# Designing a nanobody against a DUF1843 domain-containing protein

Target, a DUF1843 domain-containing protein: MKNFANAEFSPEVIDLMTIALEAAVATLPEPVHSSHVNALAESILRTAGAGERDILNLQRIALMELQLATRN

Starting nanobody (numbered sequentially, not by an antibody scheme): EVKLVESGGGLVQPGGSLRLSCAASGSTLRMNEMGWYRQTPGKQRDLVADIDIDGSTNYGDSVKGRFTISRDNTKNTVYLQMNSLKPEDTAVYYCYGILAEVLGYWGQGTQVTVSS

Predicted structure:
């Protein structure tokens, strides 16, 4: 059976993560690279797994982590 | 909010055909993978077929050669053409999609019944 990385989250938390991801991607300059989208999603998954539930915090932390990763 | 909406299920006679559709709405992002599982009562979901964004496909052994999966990336939609249907294909068919390689979503399921 297919197990997703988000399988342990409630539908409500998955919605928050999805909203945060889409909001974060919307701030990226075009063209949007799939590797950047994936990195944002991984950050949001990790941060939500640590207990964060505020959409703006999920979005902001993910963008910060992406900025740091792309400068290295 | 991302939602997967299945359609196309129903009742069909053995040897018949059905075409399932599943559309992902609520996101401008393309799914990295979409596909179908099926489930009969009291059993785990079994893989039917999947397709990635590049068009690479996998099929469950029991449907290979009879079912064809395809996708329309411009609509974030996956299709399952089911030919030569058998009573053993009777199940609830669930669409799934994976966004950003990590976020997975399931549809609500559509009933397919193959019976005389």
């Amino acid at each position: 059976m297919k197990n997703f990385a988000n399988a342990e989250f409630s539908p409500e938390v998955i919605d928050l993560m999805t909203i945060a991801l889409e909001a974060a991607v919307a701030t990226l300059p075009e063209p949007v690279h799939s590797s950047h989208v994936n990195a944002l999603a991984e950050s949001i998954l990790r941060t939500a797994g640590a207990g964060e539930r505020d959409i703006l915090n999920l979005q902001r932390i993910a963008l910060m982590e992406l900025q740091l990763a792309t400068r290295n | 909010e991302v939602k997967l909406v299945e359609s196309g299920g129903g009742l069909v006679q053995p040897g018949g055909s059905l075409r399932l559709s599943c559309a992902a709405s609520g996101s401008t992002l393309r799914m990295n993978e979409m596909g179908w599982y099926r489930q009969t009562p009291g059993k785990q979901r079994d893989l039917v077929a999947d397709i990635d964004i590049d068009g690479s496909t996998n099929y469950g052994d029991s449907v290979k050669g009879r079912f064809t999966i395809s996708r329309d990336n411009t609509k974030n939609t996956v299709y399952l053409q089911m030919n030569s249907l058998k009573p053993e294909d009777t199940a609830v068919y669930y669409c799934y999609g994976i966004l950003a390689e990590v976020l997975g979503y399931w549809g609500q399921g559509t009933q397919v019944t193959v019976s005389s």

All structures and binding effects here are computed predictions, not laboratory measurements.

## I to Y at position 98

Q: The starting design is our first reference. Its I98, in the CDR3 loop, rests against target K2 and F4. What does tyrosine do there?

A: The modelled interaction gets stronger, and this variant becomes the reference. Y98 keeps both contacts and adds a hydrogen bond to K2, while binder A100 and E101 gain contacts with target N38. A ring with a polar tip probably suits this pairing of lysine and phenylalanine.

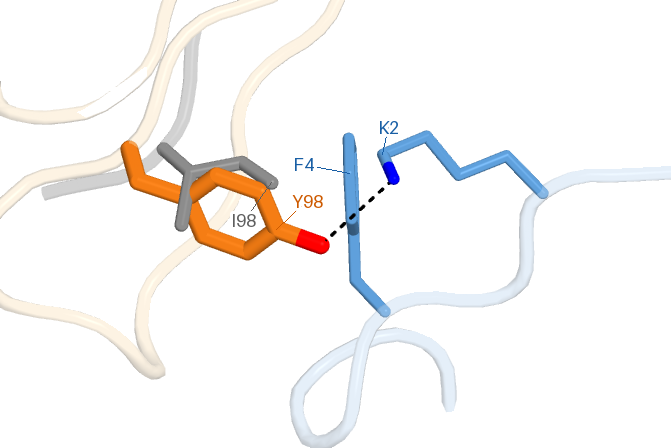
I to Y at position 98 beside target K2 and F4, with the old side chain gray, the new one orange and target residues blue. Dashes in these pictures mark polar contacts in a single prediction; only those that persist from model to model count as bonds in the text.

## A to G at position 100

Q: Binder A100, in CDR3, lies against V37 and N38 on a target helix. What if its methyl group goes?

A: The modelled interface improves, so G100 joins Y98 in the reference. Glycine only grazes those residues, but binder L103 now reaches target A41, and binder E101 sits near the like-charged target E42. Extra room or backbone freedom may let the loop settle better.

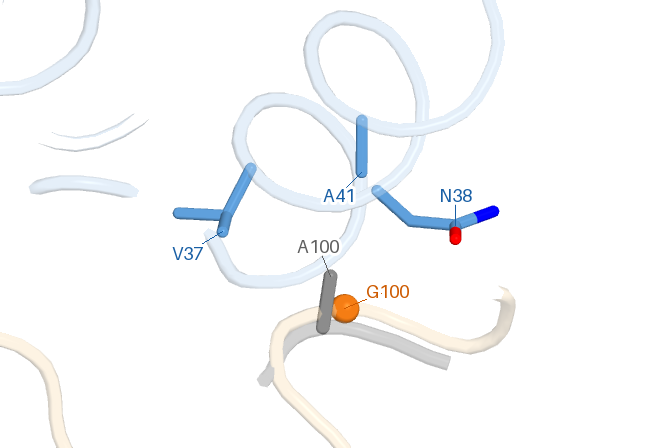
A to G at position 100, with target V37, N38 and A41.

## L to Y at position 103

Q: CDR3 residue L103 nestles against target N6, A41 and L45. How does tyrosine fare here?

A: The swap is predicted to diminish binding greatly and is dropped. No reliable pose emerges, so the cause is uncertain, but a long, rigid ring may not fit where leucine does.

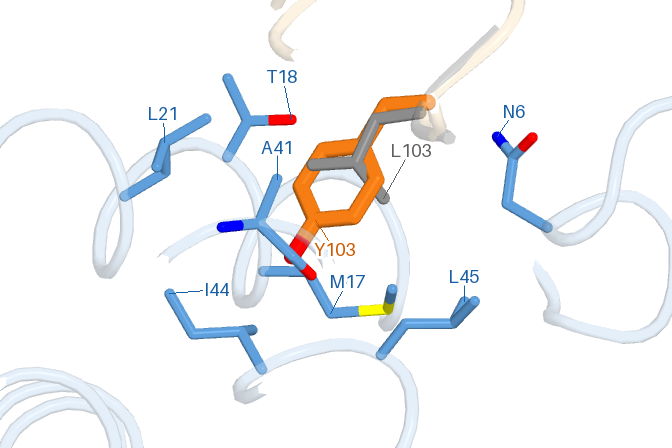
L to Y at position 103, with target residues including N6, A41 and L45.

## G to D at position 100

Q: Binder G100 only skims target V37 and N38. What happens with aspartate?

A: The modelled interaction gets much weaker, and G100 stays. The complex cannot be placed with confidence. Since glycine also outperforms alanine, a side chain may simply be in the way, and this one adds negative charge beside binder E101.

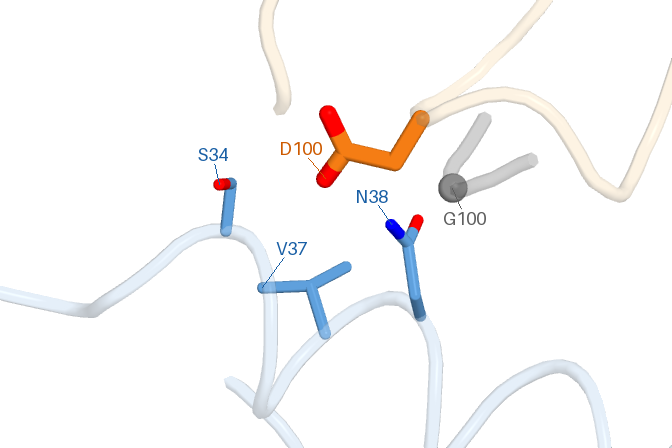
G to D at position 100, with target S34, V37 and N38.

## T to I at position 28

Q: In CDR1, T28 hydrogen-bonds through its backbone to target E22. Does an isoleucine side chain change anything?

A: The modelled interface deteriorates sharply, so T28 remains. I28 scarcely meets E22, and binder E101 no longer sits near target E42. Even a backbone bond can depend on the side chain, perhaps because threonine helps shape the loop.

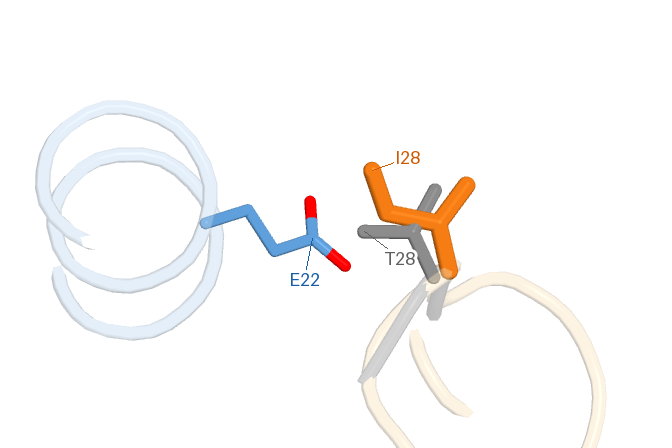
T to I at position 28, with target E22.

## E to G at position 101

Q: CDR3 residue E101 leans on target N38 and bonds to it through the backbone, while lying near the negative target E42. What does glycine bring?

A: The modelled interaction gets weaker, and the reference keeps E101. G101 hardly contacts N38, and binder L103 trades target N6 and A41 for M17. The hold on N38 seems to be worth more than relief from charge repulsion.

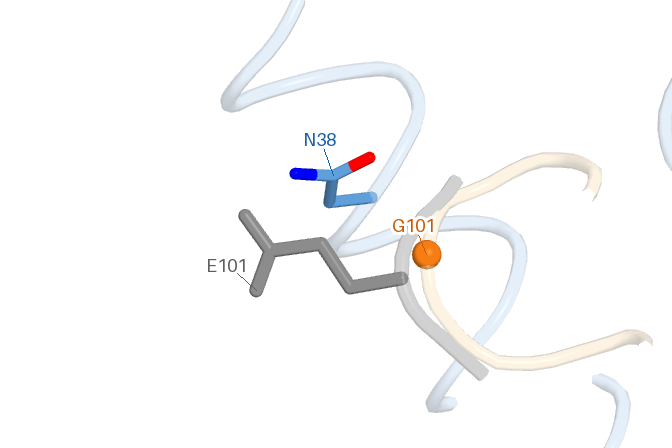
E to G at position 101, with target N38.

## G to D at position 104

Q: The backbone of G104, in CDR3, forms a hydrogen bond with target N6. What follows from a swap to aspartate?

A: Predicted binding falls steeply, and the variant is set aside. It yields no trustworthy pose. Glycine may permit a close approach or a backbone shape that aspartate makes difficult.

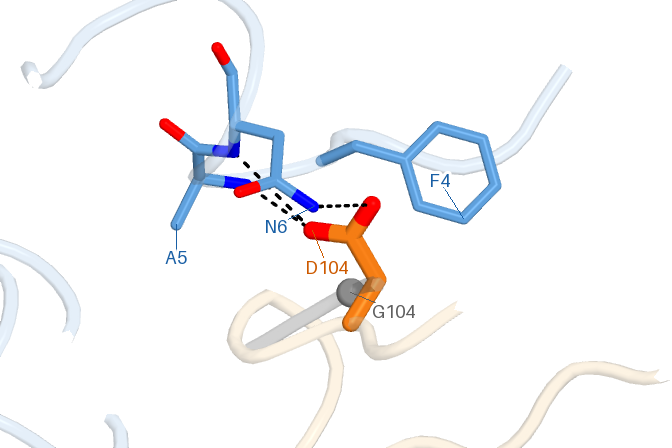
G to D at position 104, with target F4, A5 and N6.

## Y to P at position 96

Q: At the base of CDR3, Y96 presses on target K2 and F4. How does proline compare?

A: The modelled interface deteriorates, so Y96 is retained. P96 still touches F4 but loses K2. Its shorter reach is a likely cause, and proline, which lacks a backbone NH, may also disturb the strand leading into the loop.

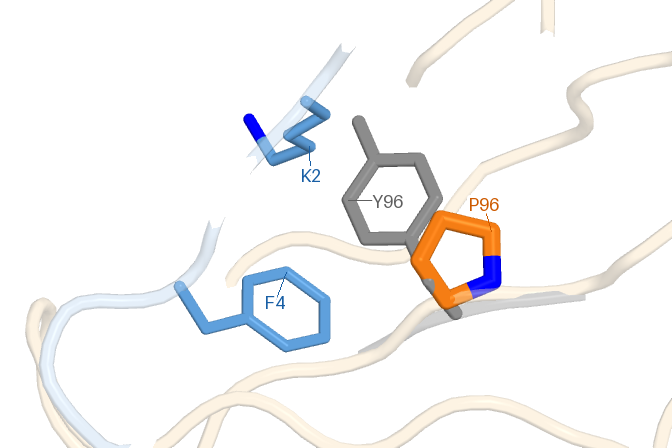
Y to P at position 96, with target K2 and F4.

## Y to W at position 98

Q: Binder Y98 lies against target K2 and F4 and hydrogen-bonds to K2. What about tryptophan, a larger aromatic?

A: This swap is predicted to diminish binding severely, leaving the reference unchanged. No dependable pose is found. The double ring may be too wide, and it lacks tyrosine's hydroxyl.

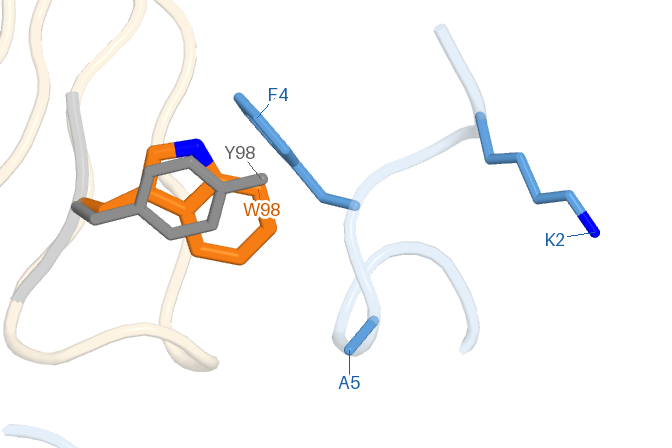
Y to W at position 98, with target K2, F4 and A5.

## V to L at position 102

Q: CDR3 residue V102 sits against A41, E42 and L45 on a target helix. What does the slightly longer leucine do?

A: The modelled interaction gets far weaker, and V102 stays. L102 touches the same residues, but binder L103 loses target A41 and binder E101 is no longer near target E42. The extra length may lever the loop off the helix, though these changes explain so large a drop only in part.

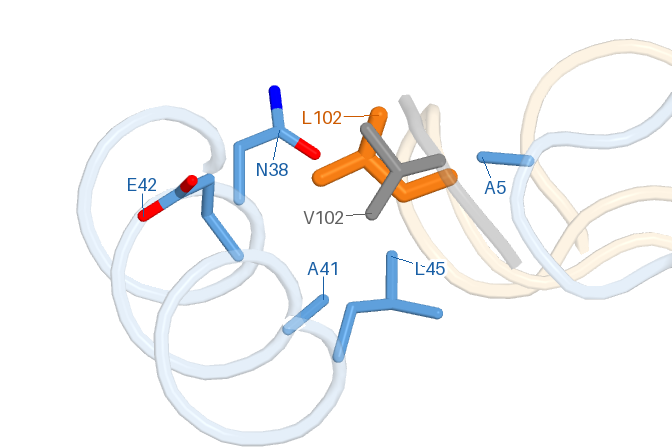
V to L at position 102, with target residues including A41, E42 and L45.

## L to R at position 103

Q: Binder L103 contacts target N6, A41 and L45. What happens when arginine takes its place?

A: The modelled interface deteriorates badly, and the swap is discarded. The pose shifts, with R103 forming a salt bridge to target D15 and touching T18. Binder R30 pairs with target E30, and binder N32 meets target S34 and V37. However, binder S27, L29 and Y37 lose their respective contacts with target E22, L21 and K2. Like tyrosine, arginine probably fits leucine's site poorly, and new salt bridges do not compensate.

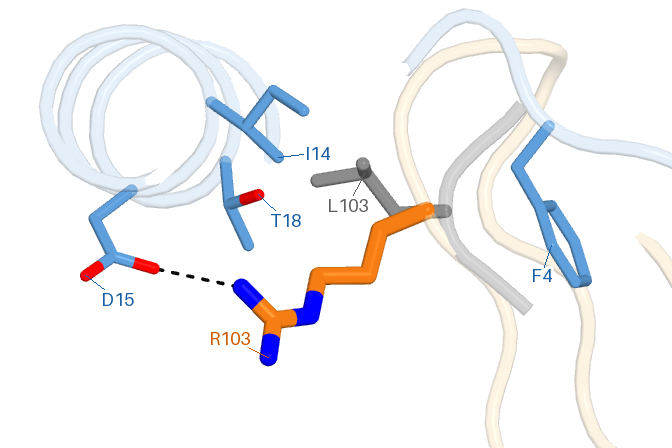
L to R at position 103, with the old binder laid onto the new pose and target F4, I14, D15 and T18 drawn.

## Y to N at position 98

Q: Binder Y98 offers target K2 a hydrogen bond and covers both K2 and F4. How does the small, polar asparagine perform?

A: The modelled interaction gets much weaker, so Y98 stays. N98 makes no lasting target contact. Binder E101 loses its backbone bond to target N38, and binder L103 exchanges target A41 for M17. Taken with isoleucine and tryptophan, this suggests that the site needs tyrosine's particular reach and shape.

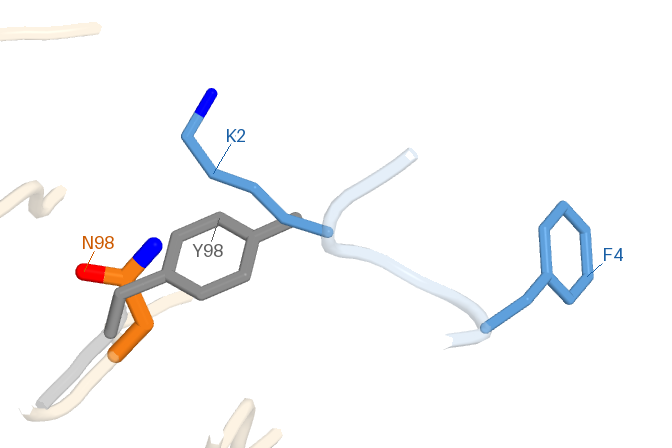
Y to N at position 98, with target K2 and F4.

## Y to V at position 105

Q: At the end of CDR3, Y105 rests on target I14 and hydrogen-bonds to T18. What is the effect of valine?

A: A large loss of binding is predicted, and the reference stands. V105 only brushes target F4 and T18. Binder V2 and T28 gain contacts with target T18 and E22, respectively, but binder E1 nears the like-charged target D15. Binder Y98 also loses its bond to target K2, and binder L103 leaves target A41. Valine is probably too short to reach I14 and steady the loop.

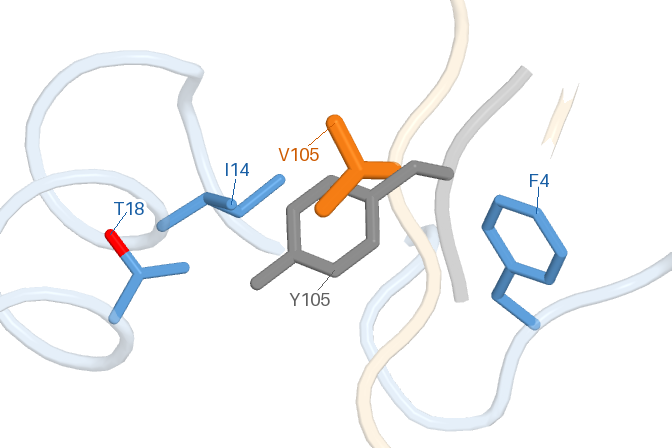
Y to V at position 105, with target F4, I14 and T18.

## Y to A at position 105

Q: Binder Y105 meets target I14 and T18. What if it is trimmed to alanine?

A: The modelled interface deteriorates greatly, and this variant is dropped too. Its pose is too uncertain to read. As with valine, the missing ring is the likely problem.

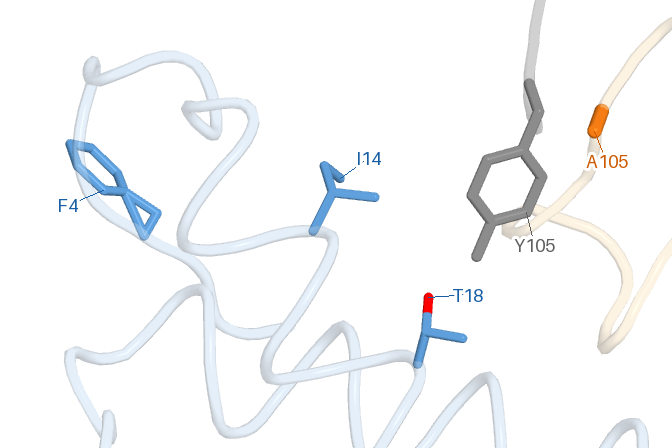
Y to A at position 105, with target F4, I14 and T18.

## D to T at position 52

Q: D52, in CDR2, has no persistent contact with the target. Does a swap to threonine matter?

A: It is predicted to diminish binding heavily, so D52 remains. T52 makes no stable contact either, and the contacts do not explain the result.

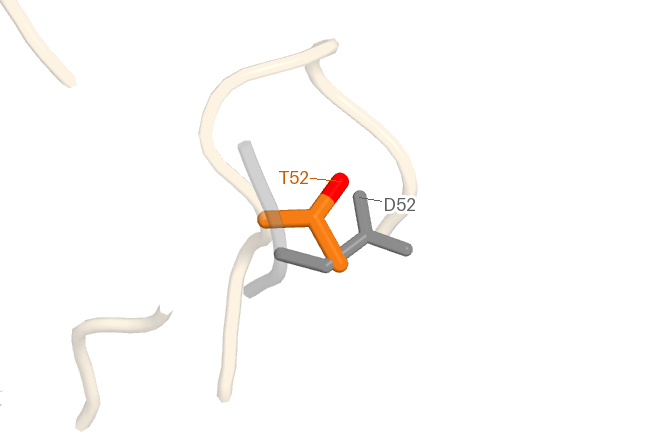
D to T at position 52, with no target residue close enough to be drawn.

## Y to F at position 105

Q: Binder Y105 touches target I14 and hydrogen-bonds to T18. What comes of phenylalanine, the same ring without the hydroxyl?

A: The swap is predicted to boost binding, and F105 enters the reference alongside Y98 and G100. It keeps I14 and gives up the hydrogen bond, while binder V2 gains target T18 and binder L103 gains target M17. Together with valine and alanine, this suggests that the ring is what counts. Losing the hydroxyl may let nearby nonpolar groups settle closer.

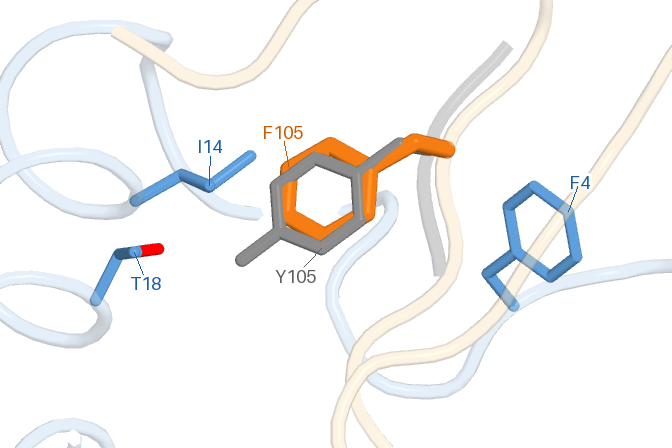
Y to F at position 105, with target F4, I14 and T18.

## G to D at position 104, with F105 in place

Q: Binder G104 still bonds through its backbone to target N6. How does aspartate fare next to F105?

A: Again the modelled interaction gets far weaker, and G104 stays. This time there is a pose, in which D104 touches target F4 and N6 and bonds to the backbone of A5 and N6. Binder N32, L99 and V102 gain contacts with target N38, L21 and A5, respectively. Yet binder Y37 and Y96 both lose target K2, and binder V2 loses target T18. Making room for the side chain probably costs more than the new bonds return.

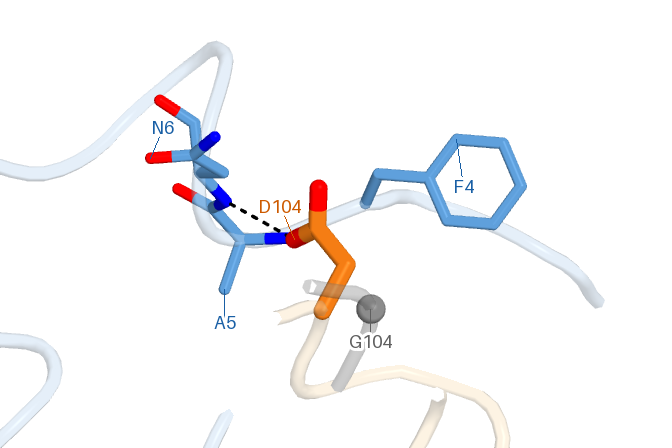
G to D at position 104 in the F105 design, with target F4, A5 and N6.

## What this target wants from a binder

The best design carries Y98, G100 and F105. Its modelled interaction is far stronger than that of the starting design, and its interface is predicted with confidence.

Final nanobody: EVKLVESGGGLVQPGGSLRLSCAASGSTLRMNEMGWYRQTPGKQRDLVADIDIDGSTNYGDSVKGRFTISRDNTKNTVYLQMNSLKPEDTAVYYCYGYLGEVLGFWGQGTQVTVSS

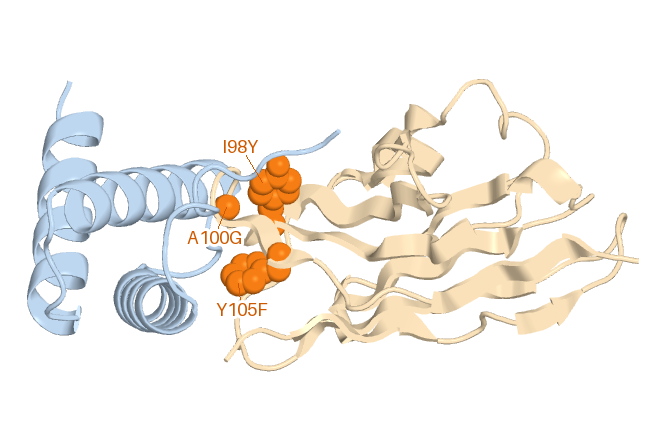
The final complex, with the target pale blue, the binder pale orange and the side chains that differ from the start as orange spheres.

Around target K2 and F4, the predictions favor aromatic side chains, with tyrosine at binder positions 96 and 98. Binder E33, Y37 and W106 also hold this end of the target, though no swap tests them.

Along the target helices, they favor closely fitting nonpolar groups: binder V102 on A41, E42 and L45, binder L103 between N6, M17 and A41, and binder F105 on I14. Binder E101 is preferred to glycine at target N38, despite the nearby negative charge. In CDR1, binder S27 and T28 bond to target E22, and the untested L29 covers target L21 and V25.

Glycine is favored at binder positions 100 and 104, where aspartate fares very poorly. The predictions also argue against larger side chains at 102 and 103, tryptophan or asparagine at 98, proline at 96, small residues at 105, isoleucine at 28 and threonine at 52. Across these variants, an added hydrogen bond or salt bridge appears to help only when the surrounding fit survives.